# Fitting a nanobody to the phage tail tube protein GTA-gp10

How does a binder cover a surface where greasy and charged side chains lie side by side? Hydrophobic groups gain from being buried, while charges give up their water at a cost unless they find a partner. A largely helical site on GTA-gp10, a phage tail tube protein from Alphaproteobacteria, poses this problem.

Target sequence: MSAQPTHPVAQAARGEAVLHIDGRPLILCLTMGALARLETAFGVDSLPALEARLRNLSSRDVLVVISALLHGTALSPADLASCRIHPDEAIAAITKAFDGAGV

Starting nanobody: QVQLVESGGGLVQAGGSLRLSCAASGSSVFFLARGWYRQAPGKQRELVAVITLFGTTKYADSVEGRSTISSDNAKNTVYLQLSSLKPEDTAVYYCNARTFDRRSPSGLEDYWGQGTQVTVSS

Here is the predicted structure of the unmutated complex.
């Protein structure tokens, strides 16, 4: 029986989602820390204001949201801008992270 | 803290329709999801419908095709439209909100309304 390499396994019930960045599977997770990073990045000072801002995301905001949600890895939006990220996968992973935290 | 106020319950004939409303009030919270659960006598509380921050909806199989959950974010209110009502839809319907709340030890908090009775007569 040969050993297989282990990969991060997202737990959907915990609000985790996988996103491949430069072909590597990384975990997105909506935590209190992620919310604080989002508040800072979007220049809002309350959770209701953050909620309203998140309902109105631009394509540039996607990298900001990914950066804030990354778990165990610190990549800035500038770092992510030079990475290979599939747009449809990114949108799905962000949605999954928020949906999983909400249910 | 969040307060959830339900309205729209009552007695309705089978085949009829009903619109439930849940207005949320309070400060310092972030709504991840809002929805409706129901509990019939002697049964466990079950999901009816949920709508998330980005507008994803989920429905229980028993009401799919005859229910619609929607939100009015300006009024901070969530709606459940039920149609083609059946006697087995009789239950207490509870509004639920799942939030991030900085005052909670885990950061996650569920808030529940007091419930509104829906009775479907045959």
């Amino acid at each position: 029986m040969s050993a297989q390499p282990t990969h991060p396994v997202a737990q959907a019930a915990r609000g985790e989602a996988v996103l491949h960045i430069d072909g590597r599977p990384l975990i997105l997770c909506l935590t209190m820390g992620a919310l604080a990073r989002l508040e800072t990045a979007f220049g809002v000072d309350s959770l209701p204001a953050l909620e309203a801002r998140l309902r109105n995301l631009s394509s540039r905001d996607v990298l900001v949201v990914i950066s804030a949600l990354l778990h165990g890895t610190a990549l800035s939006p500038a770092d992510l801008a030079s990475c290979r990220i599939h747009p449809d996968e990114a949108i799905a992973a962000i949605t999954k992270a928020f949906d999983g935290a909400g249910v | 803290q969040v307060q959830l106020v339900e309205s729209g319950g009552g007695l309705v004939q089978a085949g009829g329709s009903l619109r439930l409303s849940c207005a949320a009030s309070g400060s310092s919270v972030f709504f991840l999801a809002r929805g409706w659960y129901r509990q019939a006598p002697g049964k466990q509380r079950e999901l009816v419908a949920v709508i998330t921050l980005f507008g994803t909806t989920k429905y229980a199989d028993s009401v799919e095709g005859r229910s619609t959950i929607s939100s009015d974010n300006a009024k901070n209110t969530v709606y459940l439209q039920l149609s083609s009502l059946k006697p087995e839809d009789t239950a207490v319907y509870y509004c639920n909100a799942r939030t991030f709340d900085r005052r909670s030890p885990s950061g996650l908090e569920d808030y529940w309304g007091q419930g509104t009775q829906v009775t479907v007569s045959s």

All structures and effects described here are model predictions, untested by experiment. Residues are numbered sequentially along each chain, not by an antibody scheme. Every mutation is in the binder, and each variant is compared with the template, the best design so far.

## 1. Arg102Ser

What happens when Arg102Ser shortens a CDR3 side chain and removes its charge?

Prediction: The variant ranks worse and is set aside. Arginine forms a salt bridge with target Glu39 and rests against Leu47, whereas serine only grazes target Met32. The lost charge and reach probably account for the drop.

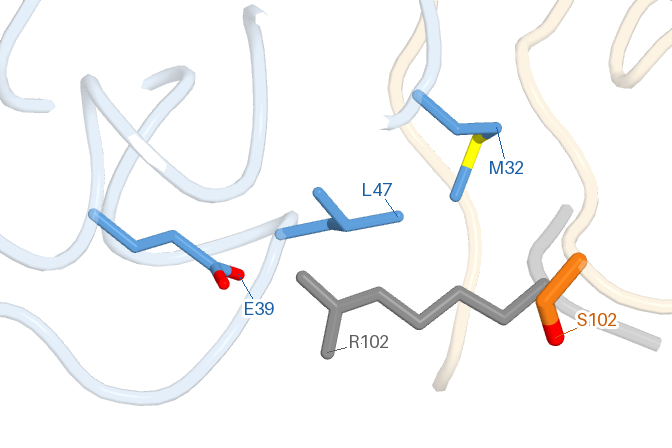
Arg102Ser, with the old side chain gray, the new one orange, and target Met32, Glu39 and Leu47 blue. In every panel, a dashed line is a polar contact in that particular model; some don't hold up in repeat predictions, and the text doesn't count them.

## 2. Phe30His/Leu53Tyr/Phe100Tyr/Gly107Asp

How does Phe30His/Leu53Tyr/Phe100Tyr/Gly107Asp, adding polarity to all three CDRs, fare?

Prediction: It is strongly disfavored by the calculation, with no reliable bound structure. The template's Phe30, Leu53 and Phe100 cover nonpolar target residues including Leu35 and Phe98. Burying polar groups there may be costly, though no single mutation can be blamed.

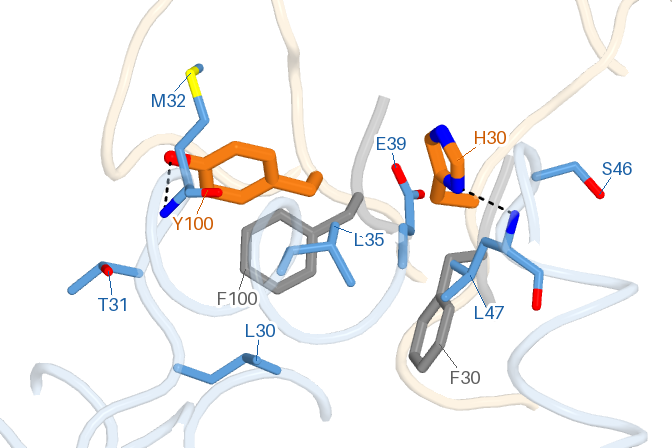
Phe30His and Phe100Tyr near target Leu30, Met32, Leu35 and Leu47.

## 3. Phe31Ile/Leu53Met/Phe54Gly/Phe100Thr

What if Phe31Ile/Leu53Met/Phe54Gly/Phe100Thr takes an aromatic ring from each CDR?

Prediction: The variant ranks far worse, and its placement is uncertain. In the template, Phe31 meets target Glu51, Phe54 covers target Ile94, Thr95 and Phe98, and Phe100 lies against the target patch around Met32. Their combined loss plausibly removes too much packing.

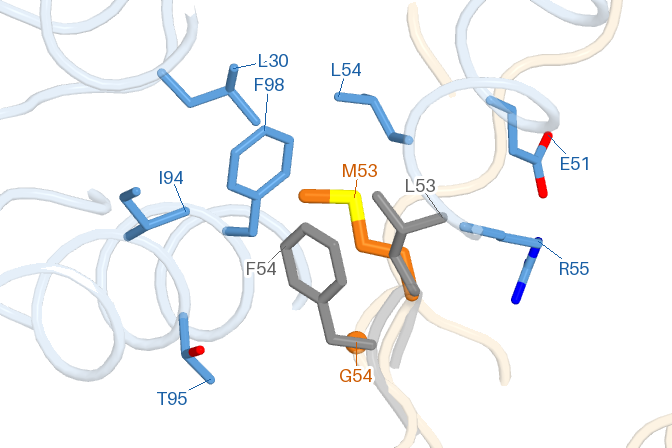
Leu53Met and Phe54Gly laid onto the template's pose, near target Arg55, Ile94 and Phe98.

## 4. Arg98Ile

What does Arg98Ile do near the base of CDR3?

Prediction: It is predicted to diminish binding sharply. The arginine lies against target Gly102, and no dependable complex emerges with isoleucine. That modest contact does not explain so large an effect.

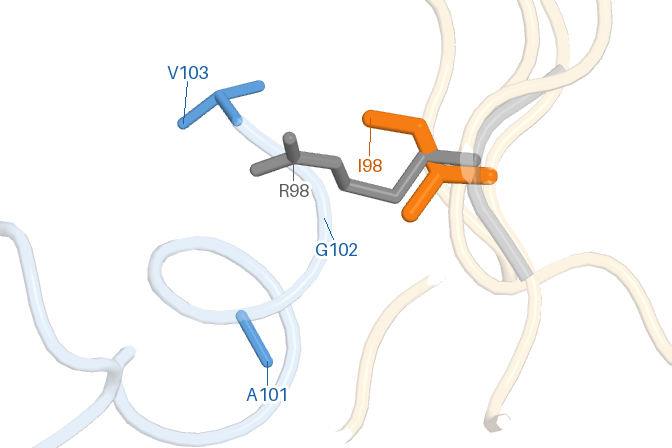
Arg98Ile overlaid on the template's pose, beside target Ala101, Gly102 and Val103.

## 5. Leu32Asn

In CDR1, how does Leu32Asn, similar in size but polar, compare?

Prediction: It is computed to be highly unfavorable. Leucine nestles against target Ala101 and Gly102, while the asparagine variant cannot be placed with confidence. An amide here may shed water without gaining hydrogen bonds in return.

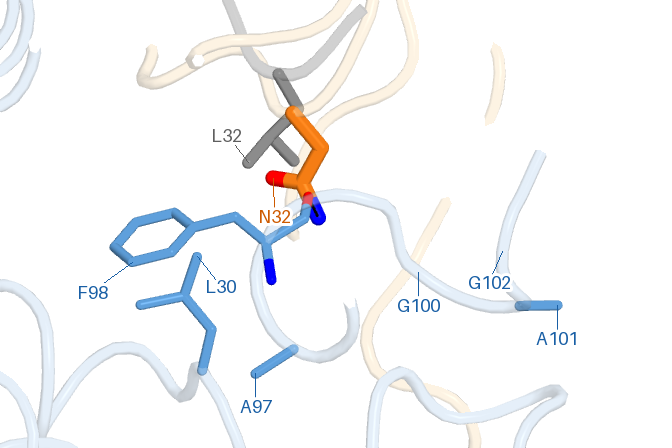
Leu32Asn with target Leu30, Phe98, Ala101 and Gly102.

## 6. Leu32Val/Thr52Lys/Lys58Glu/Arg102His

What follows when Leu32Val/Thr52Lys/Lys58Glu/Arg102His trims CDR1 and rearranges charges in the other loops?

Prediction: The combination ranks far worse, leaving the binding mode unresolved. It alters Leu32 and replaces both Thr52, which hydrogen-bonds to target Asp99, and Arg102, the partner of target Glu39. Any of these could matter, while binder Lys58 has no steady contact to lose.

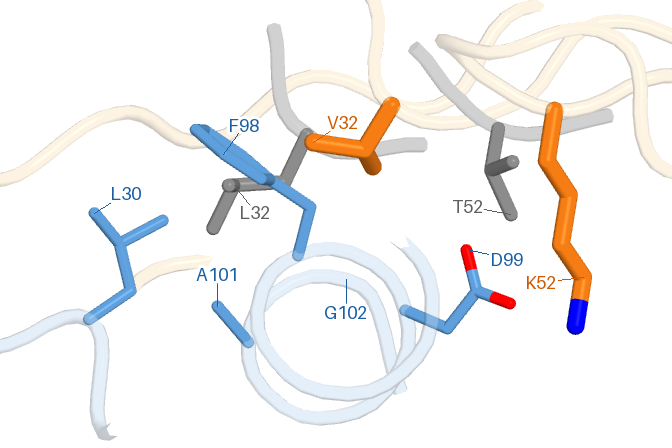
Leu32Val and Thr52Lys near target Asp99, Ala101 and Gly102.

## 7. Leu32Gly/Leu53Ala/Phe54Leu/Thr56Tyr

Suppose Leu32Gly/Leu53Ala/Phe54Leu/Thr56Tyr shrinks three hydrophobic side chains and enlarges a polar one. What then?

Prediction: The calculation strongly disfavors it and finds no convincing pose. The smaller residues probably leave gaps around target Phe98 and Ala101, and binder Thr56's hydrogen bond to target Asp99 is also at risk. These effects cannot be separated.

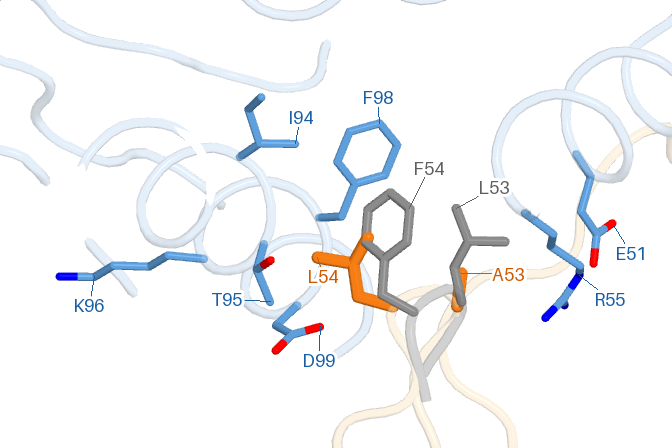
Phe54Leu and Leu53Ala laid onto the template's pose, near target Glu51, Ile94 and Phe98.

## 8. Ser106Ala

Does removing a CDR3 hydroxyl with Ser106Ala matter?

Prediction: The variant ranks about the same, so the template keeps serine. Serine only brushes target Met32 and alanine makes no lasting contact, which suggests a peripheral position.

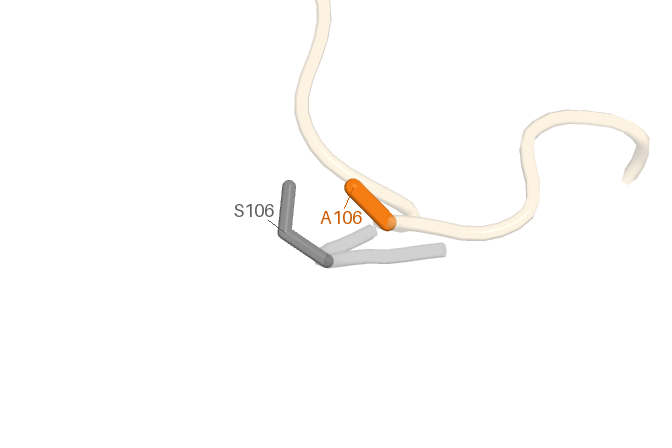
Ser106Ala, with no target residue near enough to draw.

## 9. Leu32Ser/Thr52Lys/Arg102Ile/Leu108Val

Where does Leu32Ser/Thr52Lys/Arg102Ile/Leu108Val, spanning all three CDRs, rank?

Prediction: It ranks far worse, without a trustworthy pose. Polarity at binder position 32 and loss of the salt bridge to target Glu39 echo variants 5 and 1. Lysine might be expected to pair with target Asp99, but its own effect is hidden among the others.

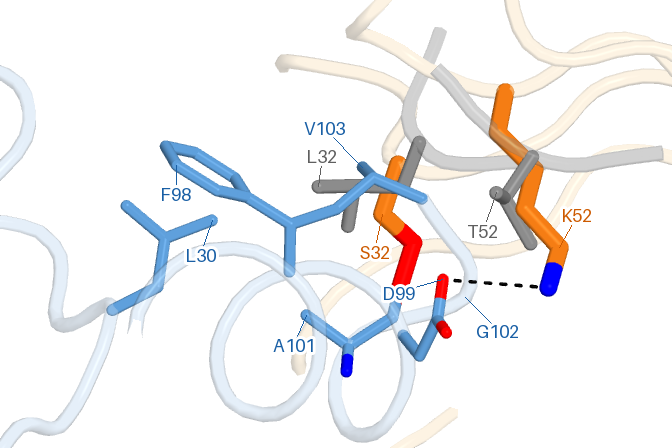
Leu32Ser and Thr52Lys with target Asp99, Ala101, Gly102 and Val103.

## 10. Leu53Phe

What comes of placing a ring in CDR2 with Leu53Phe?

Prediction: It is predicted to boost binding greatly, and the variant becomes the template. Phenylalanine keeps leucine's packing against target Glu51, Arg55 and Phe98, along with the backbone hydrogen bond to Arg55, and also reaches target Leu54. The broader side chain seems to fill nonpolar space that leucine leaves open.

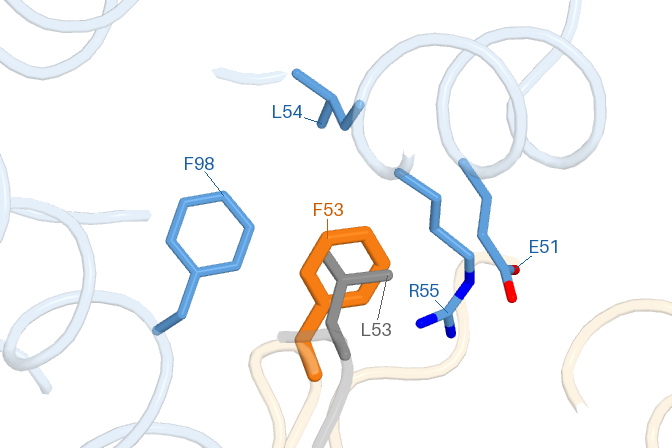
Leu53Phe among target Glu51, Leu54, Arg55 and Phe98.

## 11. Phe30Asp

How does the site respond to an acid in CDR1, Phe30Asp?

Prediction: The mutation is computed to be very unfavorable, and no clear binding mode remains. The ring sits among target Leu35, Leu47, Leu50, Glu51, Leu54 and Phe98. A carboxylate there would likely suffer both burial and repulsion from Glu51.

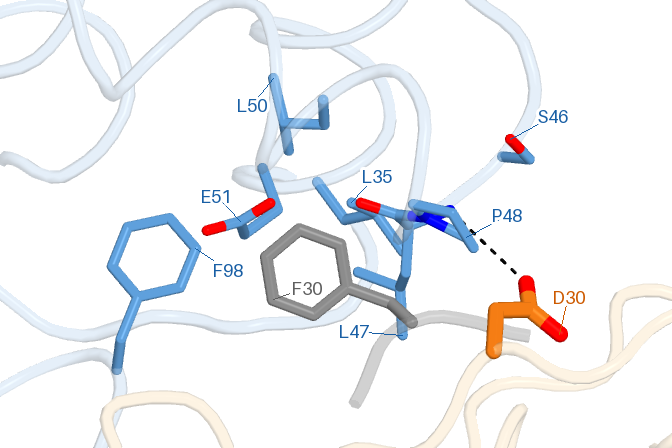
Phe30Asp near target Leu35, Leu47, Leu50, Glu51 and Phe98.

## 12. Leu32Phe

What does the leucine-to-phenylalanine exchange do in CDR1, as Leu32Phe?

Prediction: It ranks far worse. Leucine touches target Ala101 in this template, and the ring adds target Leu30, Leu35 and Gly102. Other contacts appear too, including a hydrogen bond from binder Arg98 to the backbone of target Val103. However, binder Phe31 loses its packing and backbone hydrogen bond with target Glu51, and binder Phe100 leaves target Leu30. The bulk may displace neighbors, so added contacts need not mean a better fit.

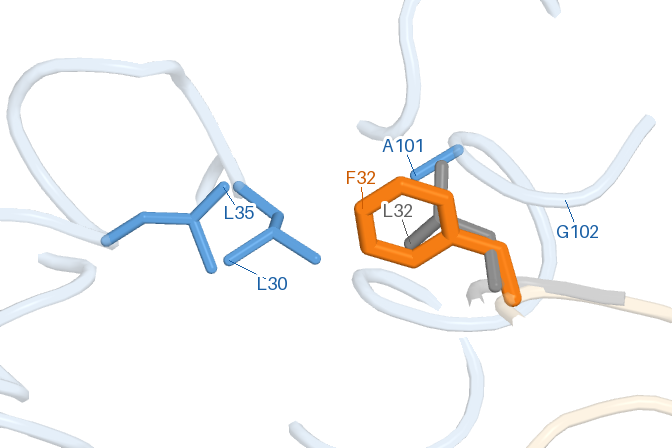
Leu32Phe beside target Leu30, Leu35, Ala101 and Gly102.

## 13. Ser28Leu/Val29Thr/Leu32Ile/Thr56Phe

What is the effect of Ser28Leu/Val29Thr/Leu32Ile/Thr56Phe across CDR1 and CDR2?

Prediction: It is heavily disfavored, and its geometry is in doubt. Binder Ser28 and Val29 only skim the target near Leu47 and Pro48. Reshaping Leu32 or removing Thr56's hydrogen bond to target Asp99 may matter more, though neither is isolated.

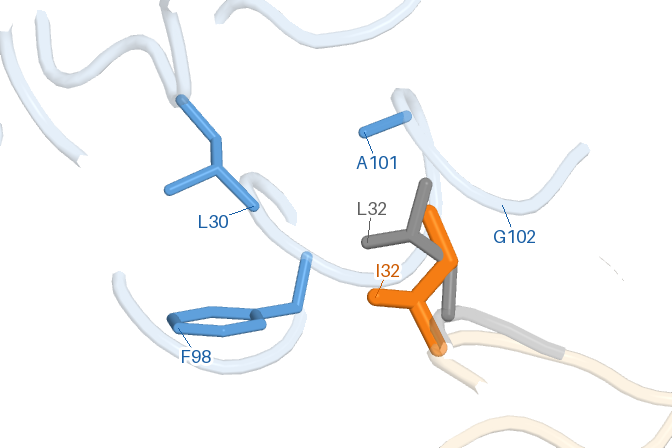
Leu32Ile with target Leu30, Phe98, Ala101 and Gly102.

## 14. Gly107Ile

What if Gly107Ile gives a CDR3 glycine a branched side chain?

Prediction: The change is computed to be about neutral and is not kept. Isoleucine packs against target Met32, which glycine scarcely reaches, and binder Arg34 is no longer close to the like charge of target Arg55. Neither apparent gain shows in the outcome.

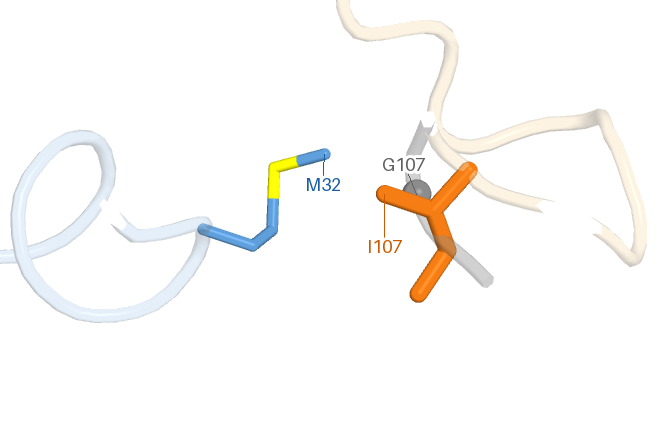
Gly107Ile next to target Met32.

## 15. Phe30Leu

How does Phe30Leu, smaller but still nonpolar, fare in CDR1?

Prediction: It is favored by the calculation and enters the template. Leucine retains target Leu50 and Glu51 but gives up Leu35, Leu47, Leu54 and Phe98. The contacts do not explain the gain, but a ring appears optional here.

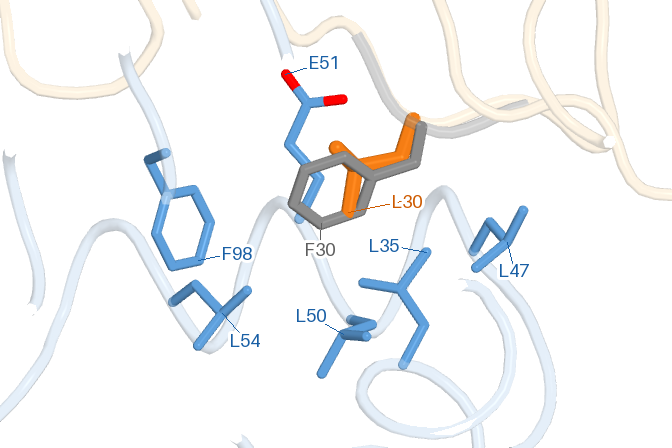
Phe30Leu with target Leu35, Leu47, Leu50, Glu51, Leu54 and Phe98.

## 16. Ser28Arg/Phe53Tyr/Arg98Trp/Gly107Trp

What happens when Ser28Arg/Phe53Tyr/Arg98Trp/Gly107Trp adds bulk to every CDR?

Prediction: It is predicted to diminish binding severely, with no well-defined complex. Tyrosine would bring a hydroxyl toward target Leu54 and Phe98, and binder Arg98, sensitive in variant 4, is replaced again. Either could contribute, as could crowding.

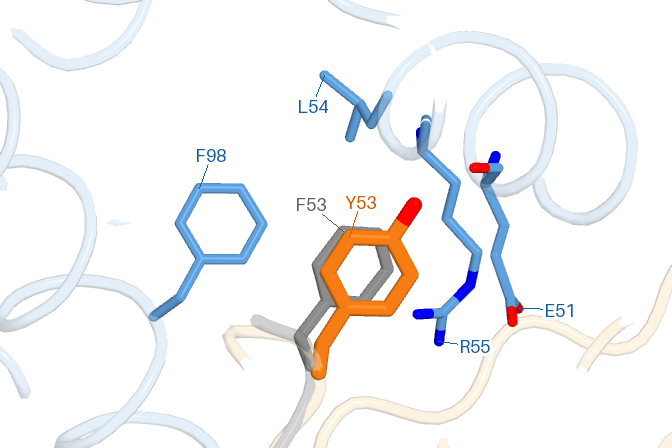
Phe53Tyr overlaid on the template's pose, among target Glu51, Leu54, Arg55 and Phe98.

## 17. Leu30Phe/Thr52Leu/Thr99Val/Arg103Ser

What results when Leu30Phe/Thr52Leu/Thr99Val/Arg103Ser restores the CDR1 ring while changing CDR2 and CDR3?

Prediction: The variant ranks better and becomes the template. Binder Phe30 regains its leucine-rich surroundings. Leu52 gives up threonine's hydrogen bond to target Asp99 but packs against Asp99, Gly102 and Val103, while binder Val99 and Ser103, like their predecessors, make no steady contact.

Elsewhere in the binder, Phe31 gains a backbone hydrogen bond to target Arg55, Arg34 is no longer near that positive charge, and Thr56 stops packing against target Asp99. Wider nonpolar coverage may help, but the credit belongs to the whole set.

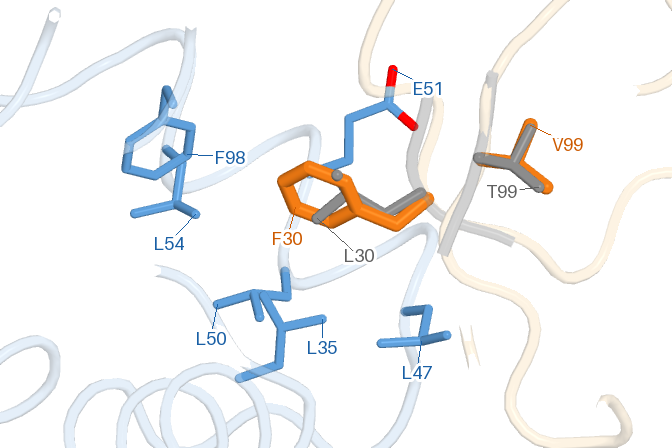
Leu30Phe and Thr99Val, with target Leu35, Leu47, Leu50, Leu54 and Phe98.

## What this target wants from a binder

Variant 17 is the best design overall and ranks far better than the start, from which it differs by Thr52Leu/Leu53Phe/Thr99Val/Arg103Ser.

Final sequence: QVQLVESGGGLVQAGGSLRLSCAASGSSVFFLARGWYRQAPGKQRELVAVILFFGTTKYADSVEGRSTISSDNAKNTVYLQLSSLKPEDTAVYYCNARVFDRSSPSGLEDYWGQGTQVTVSS

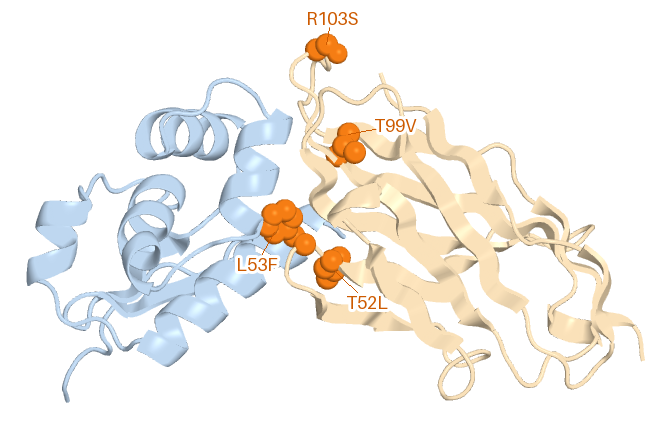
The whole final complex, with the target pale blue, the binder pale orange, and side chains that differ from the start as orange spheres.

The predictions favor a hydrophobic center built from binder positions 30, 53, 54 and 100, covering the target's leucines, Met32, Ile94 and Phe98. Phenylalanine at 53 gives the clearest gain. Position 30 takes phenylalanine or leucine, with leucine ahead in the direct comparison. Phe54, Phe100 and Leu52 all pack against the target, though their individual contributions remain unmeasured by any single mutation.

Around that center, the predictions favor leucine at binder position 32, Arg102 paired with target Glu39, and Arg98 beside target Ala101 and Gly102. Hydrogen bonds from binder Thr56 and the backbones of Phe31 and Phe53 give partners to charged target residues.

The changes to avoid are an acid at position 30, a polar amide or bulky ring at 32, loss of either of those arginines, and stripping away several hydrophobic side chains at once. Mutations at peripheral positions 106 and 107 make little computed difference.